# Nanobody swaps against a bacterial 2Fe-2S ferredoxin-type protein

Target sequence: MITFKLNGKTVQGDGGEYILPVAQRNGVEIPTLCHHKVLEPAGMCRLCTVELFDGRRSRFVTSCNYPIWEGMEVKTDSARVRQGRKLIVEMLLARCPDVPVLKRLGTEYGVEEPCLSG

Starting nanobody (VHH) sequence: QVQLQESGGGSVQAGGSLTLSCAASGYTDIIDMSGWFRQAPGKENEGVAAILSSEDLTTYADSVKGRFTISRDNAKDTVYLRMNSLKPEDTAIYYCASFFFDKKQGVNELYWGQGTQVTVSS

The two are predicted to dock like this:
């Protein structure tokens, strides 16, 4: 059993689990499109990025494949996390402007228009 | 351990030009997506420009389109922002950000630079 902080709350998970499943069962929403058939190139799963403090510095890692460990501190919606997601959403909208989930994310993260395709 | 270092900031008169650099070091794998953000005093951080190198796709904020150019030199692992026709409203701290994929660990990671000040005088 591994104990760590998620958005300031103490949570628990099993060894070998990733951050994302633990966050989900604790009611913390982390956006992900890794399984979306239009958007699923292997390099595009970065929307689930979270901020991790490892005792020395902040890191920004994908929660869907980063394992939990004892005493980590995770923030799922910090300013730098949101800025990183904005970058991802801007580029995804430039590639696939008519995907409804991307339009909703664009509104959420303040992406103003899809005129960025070229 | 990846580090991003911005350089090229400074003070210029309106109408002048600056080129910002964002050099990456310590990485073991692919830089695929990079961007520049800026924050002026009392304003929210805004995206300025972004580049997706694998698809040769660039994007710009409307306020800088036609004046700024983002580019990348893969041989030097450096992303550039060439800023022409600078205006006082371009005054801000400029930050670079890059996403990296570490093939050995299978982990995606986002890195931020420390920021570089750009000041444009009337």
């Amino acid at each position: 059993m591994i104990t760590f902080k998620l958005n300031g709350k103490t949570v628990q998970g099993d060894g070998g689990e990733y951050i994302l499943p633990v966050a989900q069962r604790n009611g913390v929403e982390i956006p992900t499109l890794c399984h979306h058939k239009v958007l699923e190139p292997a390099g595009m799963c970065r929307l689930c990025t979270v901020e991790l403090f490892d005792g020395r510095r902040s890191r920004f890692v994908t929660s869907c494949n980063y394992p939990i460990w004892e005493g980590m501190e995770v923030k799922t919606d910090s300013a730098r996390v949101r800025q990183g997601r904005k970058l991802i959403v801007e580029m995804l909208l430039a590639r696939c402007p008519d995907v409804p989930v991307l339009k909703r994310l664009g509104t959420e993260y303040g992406v103003e228009e899809p005129c960025l395709s070229g | 351990q990846v580090q991003l270092q911005e350089s090229g900031g400074g003070s210029v008169q309106a109408g002048g030009s600056l080129t910002l650099s964002c050099a990456a070091s310590g990485y073991t794998d692919i830089i695929d997506m990079s961007g520049w953000f800026r924050q002026a005093p009392g304003k929210e951080n805004e995206g300025v420009a972004a580049i997706l190198s694998s698809e040769d796709l660039t994007t710009y904020a409307d306020s800088v389109k036609g004046r700024f150019t983002i580019s990348r030199d893969n041989a030097k692992d450096t992303v550039y922002l060439r800023m022409n026709s600078l205006k006082p409203e371009d005054t801000a701290i400029y930050y670079c950000a890059s996403f990296f994929f570490d093939k050995k660990q299978g982990v995606n990671e986002l890195y931020w630079g420390q920021g570089t000040q750009v000041t444009v005088s009337s």

The target is a bacterial 2Fe-2S ferredoxin-type domain-containing protein, possibly just one domain of it. Its helices present a hydrophobic patch of Leu87, Ile88, Met91 and Ala94, flanked by Arg46 and Arg95. The binder covers this area with CDR1, CDR2 and Phe99 of CDR3. Further along, CDR3 pairs backbone to backbone with the target strand running from Arg59 to Thr62 and reaches the loop at target Asn65.

All structures here are modelled, and the effects on binding are computed from them, not measured. Residues are numbered sequentially along each chain, not by an antibody scheme. Every swap is in the binder, and each variant is built on and compared with the reference, the best design so far.

## The helical patch and the CDR3 strand

Variant 1, p.Gly35Asp + p.Phe99Trp, is expected to hurt binding badly. No reliable pose emerges, so only the old contacts offer clues. Binder Phe99 rests against target Arg46, Gly84, Leu87 and Ile88, while Gly35 in CDR1 grazes target Leu87. A larger ring may crowd this patch, or an acid may be costly to bury beside it. The starting design remains the reference.

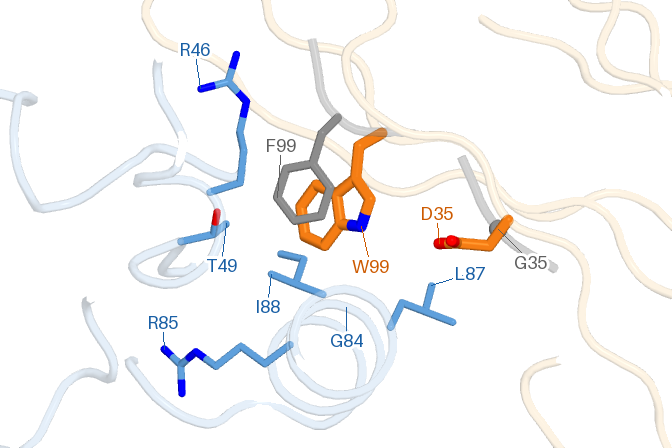
Close-up of p.Gly35Asp + p.Phe99Trp, with old side chains gray, new ones orange and target residues, including Arg46, Leu87 and Ile88, blue. In every panel, a dashed line is a polar contact in that particular model; the discussion ignores those that don't recur across predictions.

Variant 2 carries p.Leu52Glu + p.Asn108Ser and is expected to help. In CDR2, position 52 trades packing on target Met91 for a salt bridge with target Arg95, which binder Glu55 gives up. In CDR3, Ser108 stops packing against target Thr62 but keeps their backbone hydrogen bond and its contact with target Arg46. Position 52 may be a good place for an acid facing this basic rim, though the swaps are not tested apart. Both enter the reference.

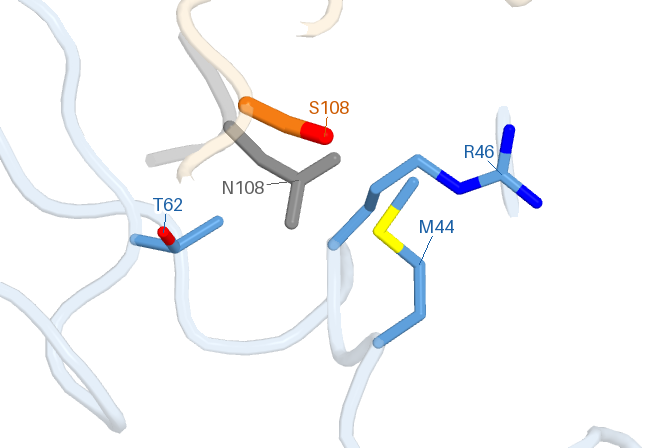
The p.Asn108Ser swap beside target Met44, Arg46 and Thr62.

With p.Phe99Leu + p.Glu109Asp, variant 3 is expected to hurt severely, and it cannot be placed on the target with confidence. In the reference, binder Phe99 covers target Arg46, Leu87 and Ile88, and binder Glu109 lies across target Arg59 and Val61, pairing with the arginine's charge. Both CDR3 swaps keep the general chemistry but shrink the side chain, so lost reach is a plausible cause. Neither is kept.

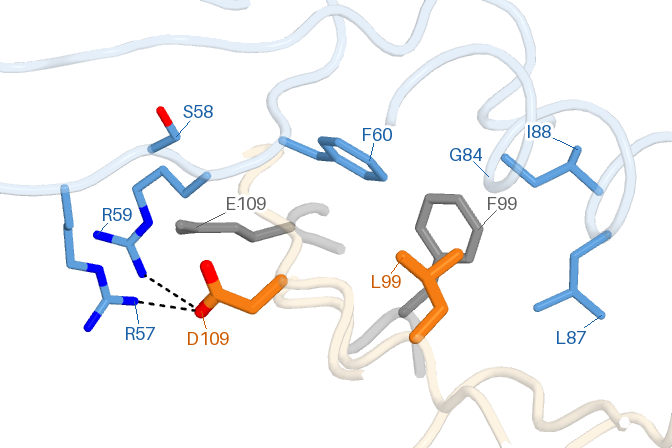
The p.Phe99Leu + p.Glu109Asp swaps with target Arg59, Phe60, Leu87 and Ile88.

Variant 4, p.Ile51Tyr + p.Val107Phe, is expected to help and becomes the reference. In CDR3, Val107 meets only target Asn65, whereas Phe107 spreads over target Val61, Asn65 and Tyr66. Neighbouring binder Ser108 gains a further hydrogen bond involving the backbone with target Thr62. Position 51 in CDR2 only brushes target Met91 before and after, so the broad ring at 107 is the likelier contributor.

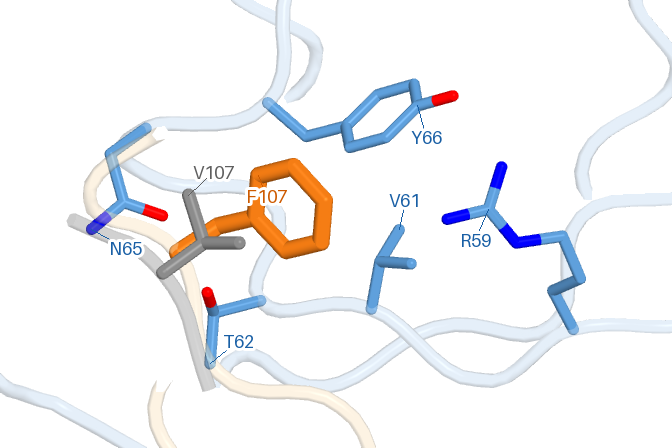
The p.Val107Phe swap among target Val61, Asn65 and Tyr66.

For variant 5, p.Glu55Trp + p.Ala97Phe, little change in binding is expected. Position 97 in CDR3, previously without a lasting contact, now packs against target Leu87. Position 55 in CDR2 moves from the fringe of target Arg95 to that of Pro41 and Ala42. The binder shifts, its Tyr60 and Asp62 forming backbone hydrogen bonds with target Ser117 and Cys115 respectively. The new arrangement brings no net predicted gain, and the reference stands.

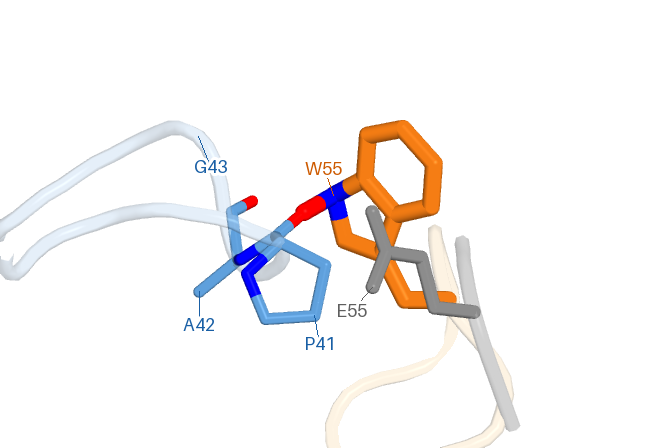
The p.Glu55Trp swap near target Pro41, Ala42 and Gly43, with the old binder laid onto the new pose.

Variant 6 combines p.Tyr51Phe + p.Glu109Pro and is expected to hurt greatly. It yields no trustworthy pose and is dropped. Binder Tyr51 has only a marginal contact with target Met91 to lose, which points suspicion at position 109. Proline cannot form the salt bridge to target Arg59, and its ring may distort the stretch of CDR3 that pairs with the target strand.

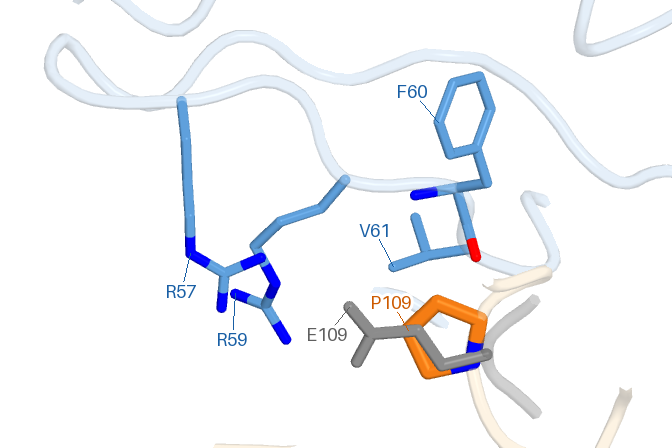
The p.Glu109Pro swap by target Arg59, Phe60 and Val61, with the variant laid onto the earlier design's pose.

## Around target Met91, Arg95 and Asn65

In variant 7, p.Met33Leu + p.Glu55Asp is expected to help. Leu33 in CDR1 keeps the methionine's contacts with target Ile88 and Met91 and adds Arg46 and Leu87. Binder Asp55 forms a salt bridge with target Arg95, which the longer glutamate scarcely touches. A snugger branched side chain, a better placed charge or both may be responsible. Both swaps are carried forward.

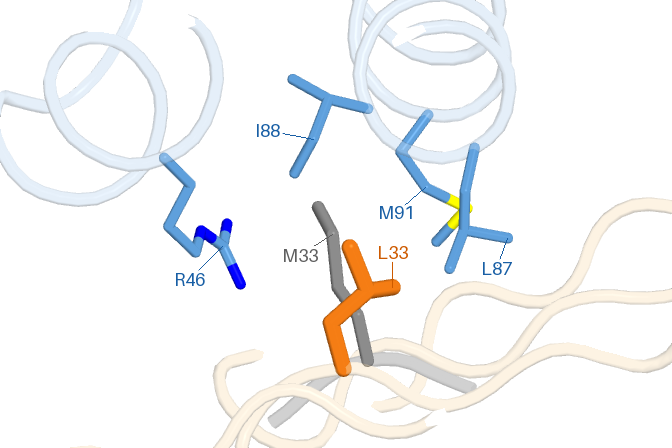
The p.Met33Leu swap with target Arg46, Leu87, Ile88 and Met91.

Variant 8, p.Asp55Tyr + p.Gly106Thr, is expected to hurt by a wide margin and is discarded. Binder Tyr55 lies against target Arg95 and hydrogen bonds to it, but offers no charge. Binder Glu52, which in the reference bridges to target Arg46 as well as Arg95, loses those pairings, and binder Leu57 leaves target Met91. Thr106 in CDR3 retains the backbone hydrogen bond to target Asn65. The visible losses lie in CDR2, although replacing a flexible glycine could also strain CDR3.

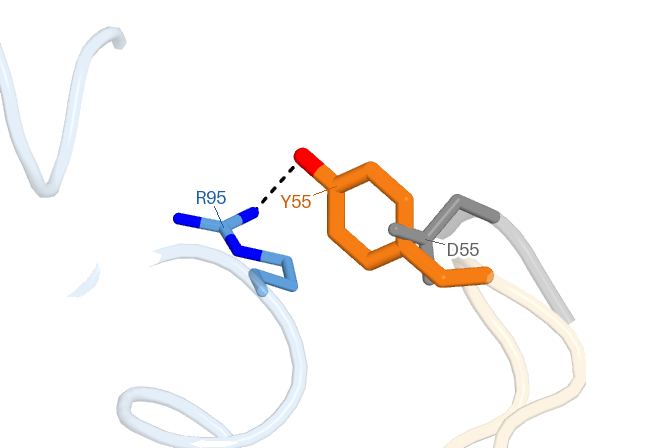
The p.Asp55Tyr swap next to target Arg95.

The pair p.Ala50Gly + p.Glu109Ile, variant 9, is expected to hurt. Without its methyl group, position 50 in CDR2 keeps only a faint contact with target Met91 and Leu87. Binder Ile109 loses the salt bridge to target Arg59 and hardly meets the strand, while binder Phe107 comes off target Val61. Either region could account for the decline, and the reference is unchanged.

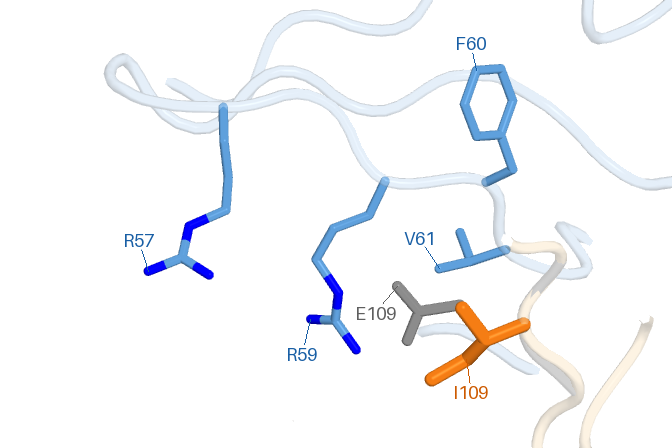
The p.Glu109Ile swap opposite target Arg59, Phe60 and Val61.

Variant 10 introduces p.Thr59Met + p.Phe107His, which is expected to hurt and is not adopted. Met59 in CDR2 extends the threonine's contact with target Met91 to Ala94, Leu116 and Ser117. Binder His107 touches target Val61, Asn65 and Tyr66 just as phenylalanine does. These contacts do not explain the result, though a smaller, more polar ring may suit that surface less well.

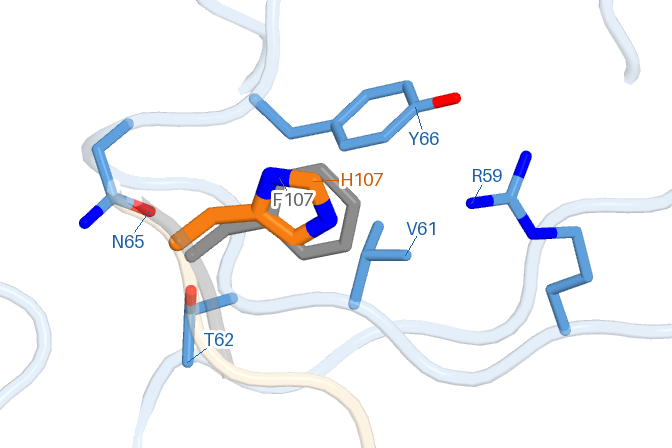
The p.Phe107His swap with target Val61, Asn65 and Tyr66.

Variant 11, p.Asp32Trp + p.Leu57Asp, is expected to hurt. In CDR1, Trp32 forfeits the salt bridge with target Arg46 and finds no stable partner. In CDR2, Asp57 pairs with target Arg95 but abandons the leucine's packing on Met91, Ala94 and Arg95. Binder Glu52 also loses its hold on target Met91 and Arg95, so the new acid seems merely to displace an existing one at the cost of hydrophobic cover. Both swaps are set aside.

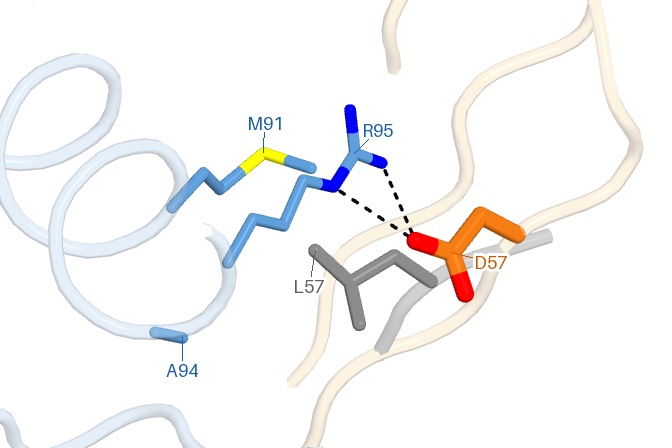
The p.Leu57Asp swap beside target Met91, Ala94 and Arg95.

## Target Arg46 and the strand edge

For variant 12, p.Ser108Gln + p.Glu109Gln is expected to hurt. Binder Gln108 keeps the hydrogen bonds to target Thr62 and adds packing on Arg46. Binder Gln109 still touches target Val61 but lets go of Arg59. Packing elsewhere is reshuffled, with binder Leu110 reaching target Thr49, for example, and binder Phe37, Ala50 and Phe107 losing contacts. Since glutamine is about the size of glutamate, the missing charge is a reasonable suspect. The reference stays.

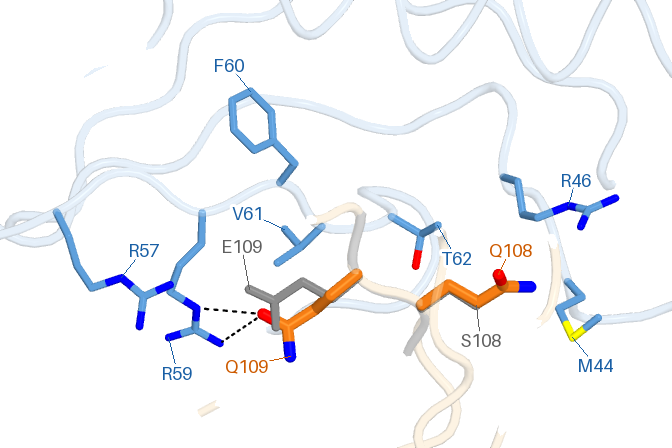
The p.Ser108Gln + p.Glu109Gln swaps with target Arg46, Arg59, Val61 and Thr62.

Variant 13, p.Ser54Gly + p.Ser108Val, is expected to make little difference and is not retained. Position 54 in CDR2 loses only a glancing contact with target Arg95. Binder Val108 preserves the hydrogen bonds to target Thr62 and packs against Met44, Arg46 and Thr62. This and other added packing may be offset as binder Leu33, Glu52 and Phe107 part from target Arg46, Met91 and Asn65 respectively.

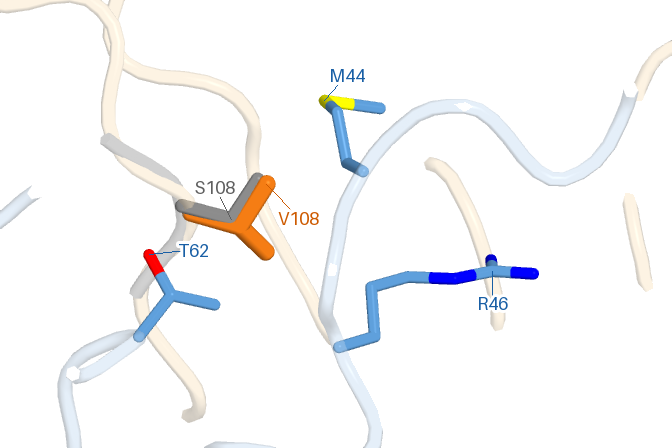
The p.Ser108Val swap among target Met44, Arg46 and Thr62.

With p.Asp32Glu + p.Thr58His, variant 14 is expected neither to help nor to hurt. Binder Glu32 maintains the salt bridge with target Arg46, and position 58 in CDR2 has no persistent target contact as either residue. Position 32 appears to accept an acid of either length. The reference is left as it is.

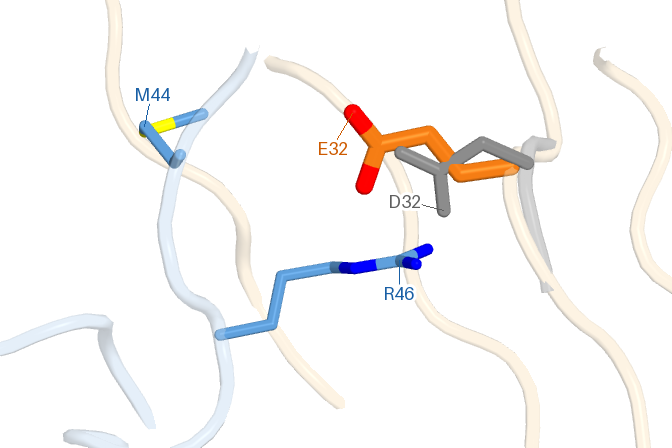
The p.Asp32Glu swap near target Met44 and Arg46.

## The basic rim and its neighbouring surfaces

Variant 15 makes p.Thr28Asp + p.Glu52Lys and is expected to hurt. Position 28 in CDR1 has no steady contact before or after. Binder Lys52 still leans on target Met91, but the salt bridges to Arg46 and Arg95 disappear, and binder Leu33 slips off target Arg46. Reversing the charge between these arginines is the most direct explanation. Neither swap is kept.

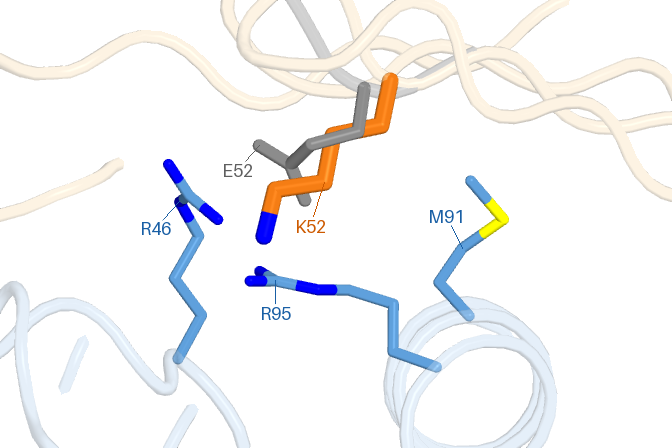
The p.Glu52Lys swap with target Arg46, Met91 and Arg95.

In variant 16, p.Phe107Asp + p.Glu109Ile is expected to hurt heavily. Binder Asp107 hydrogen bonds to target Thr62 in place of the ring's packing on Val61, Asn65 and Tyr66. Binder Ile109 leaves target Arg59 and Val61 and only skims Phe60. Between them, Ser108 loses its hydrogen bonds to target Thr62, suggesting that the flanking side chains help hold the backbone in register. Gains elsewhere, including a hydrogen bond from binder Ser54 to target Arg95, do not compensate, and the variant is dropped.

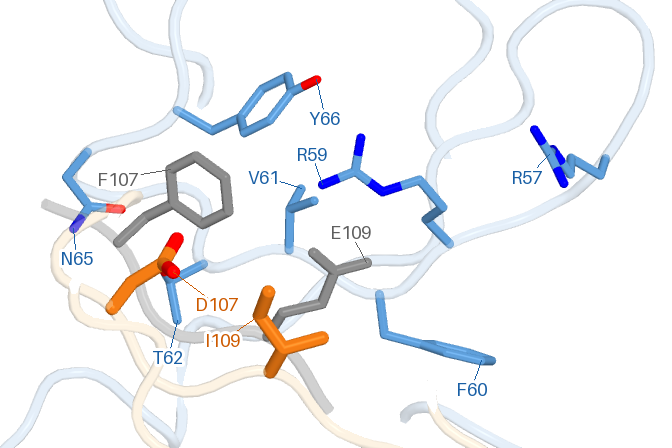
The p.Phe107Asp + p.Glu109Ile swaps along target Arg59, Val61, Thr62, Asn65 and Tyr66.

Variant 17, p.Glu52Arg + p.Leu57Phe, is expected to hurt, so the reference holds. Binder Phe57 covers target Met91, Ala94 and Arg95 as leucine does. Binder Arg52 stays on target Met91 but replaces the salt bridges with a positive charge near target Arg95, and binder Leu33 again loses target Arg46. Repulsion probably adds to the cost of removing the acid.

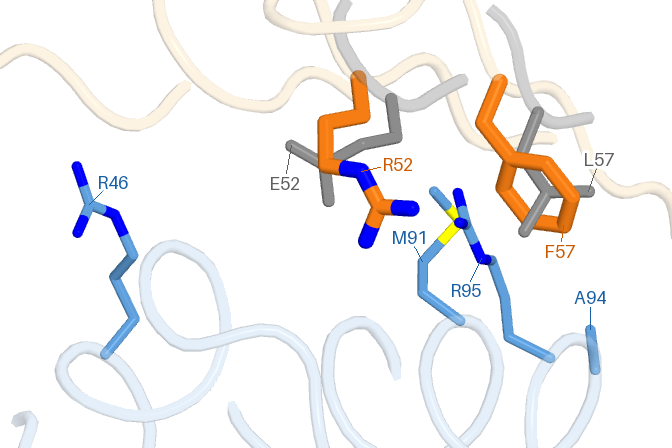
The p.Glu52Arg + p.Leu57Phe swaps beside target Arg46, Met91, Ala94 and Arg95.

The swaps of variant 18, p.Glu52Leu + p.Thr58Ile, are expected to hurt and are not carried forward. Binder Ile58 gains packing and a backbone hydrogen bond with target Ser117. Binder Leu52, the starting residue, touches target Met91 but cannot pair with the arginines. Together with the lysine and arginine variants, this suggests that losing the acid is costly even without repulsion.

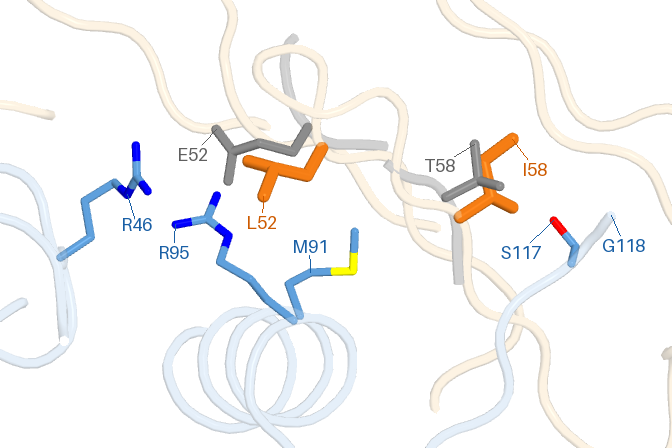
The p.Glu52Leu + p.Thr58Ile swaps with target Arg46, Met91, Arg95 and Ser117.

Variant 19, p.Leu33Asp + p.Thr58Arg, is expected to leave binding about level. Binder Asp33 gives up target Leu87 and Ile88, keeps Met91 and forms a salt bridge with Arg46, which binder Glu52 loses. Binder Arg58 just reaches target Ser117 and Gly118. Elsewhere, binder Leu57 and Thr59 leave target Met91, while binder Asn45 gains a backbone hydrogen bond with target Lys86. The gains and losses seem to cancel, and the reference is retained.

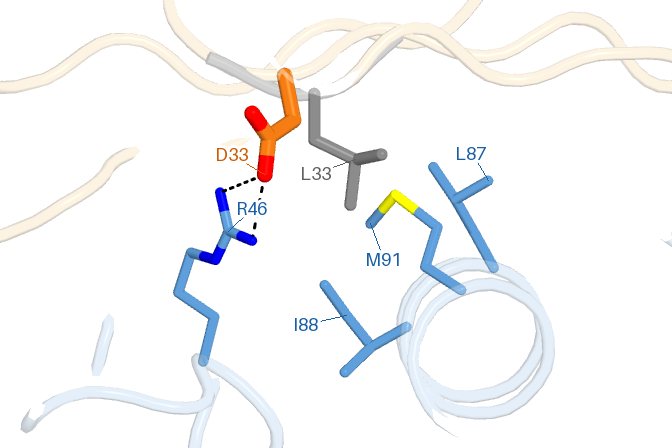
The p.Leu33Asp swap among target Arg46, Leu87, Ile88 and Met91.

## The whole interface

The best design overall is variant 7, which differs from the start by p.Met33Leu + p.Ile51Tyr + p.Leu52Glu + p.Glu55Asp + p.Val107Phe + p.Asn108Ser. Together these swaps are expected to help binding greatly, although confidence in the predicted interface is only moderate.

Final sequence: QVQLQESGGGSVQAGGSLTLSCAASGYTDIIDLSGWFRQAPGKENEGVAAYESSDDLTTYADSVKGRFTISRDNAKDTVYLRMNSLKPEDTAIYYCASFFFDKKQGFSELYWGQGTQVTVSS

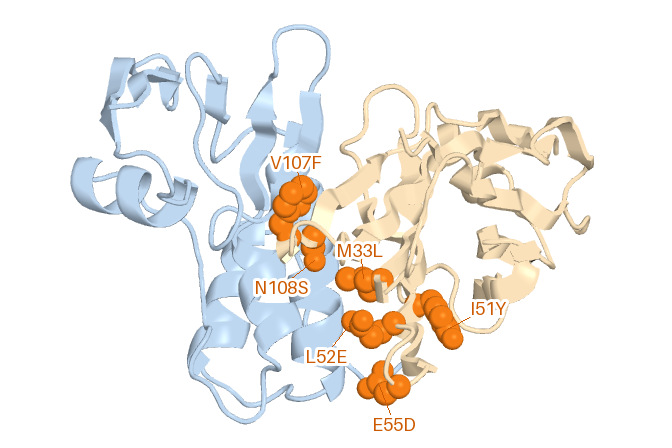
The whole final complex, with the target pale blue, the binder pale orange and the side chains that differ from the start as orange spheres.

Because the swaps come in pairs, preferences at single positions are inferences. On the helical side, the predictions favor a hydrophobic centre edged with acids. Binder Phe99, Leu33, Phe37, Ala50 and Leu57 cover the target patch of Leu87, Ile88, Met91 and Ala94. Around them, the favored binder residues are Asp or Glu at 32 for target Arg46, Glu at 52 between target Arg46 and Arg95, and Asp at 55 for target Arg95.

Along the strand, the predictions favor intact backbone pairing from binder positions 108 and 110 to target Thr62 and Phe60. They prefer a hydrophobic aromatic ring at binder 107, over target Val61, Asn65 and Tyr66, and glutamate at binder 109 for target Arg59. There appears to be some latitude at binder 108, where Ser or Val serves, at 33, where Asp is tolerated, and at the peripheral 54 and 58.

The predictions disfavor every tested variant that replaces binder Glu52, Phe99, Phe107 or Glu109, even with a similar residue. They also argue against positive charge facing the target's arginines, proline in the paired stretch of CDR3, and extra contacts bought at the expense of the salt bridges and packing already in place.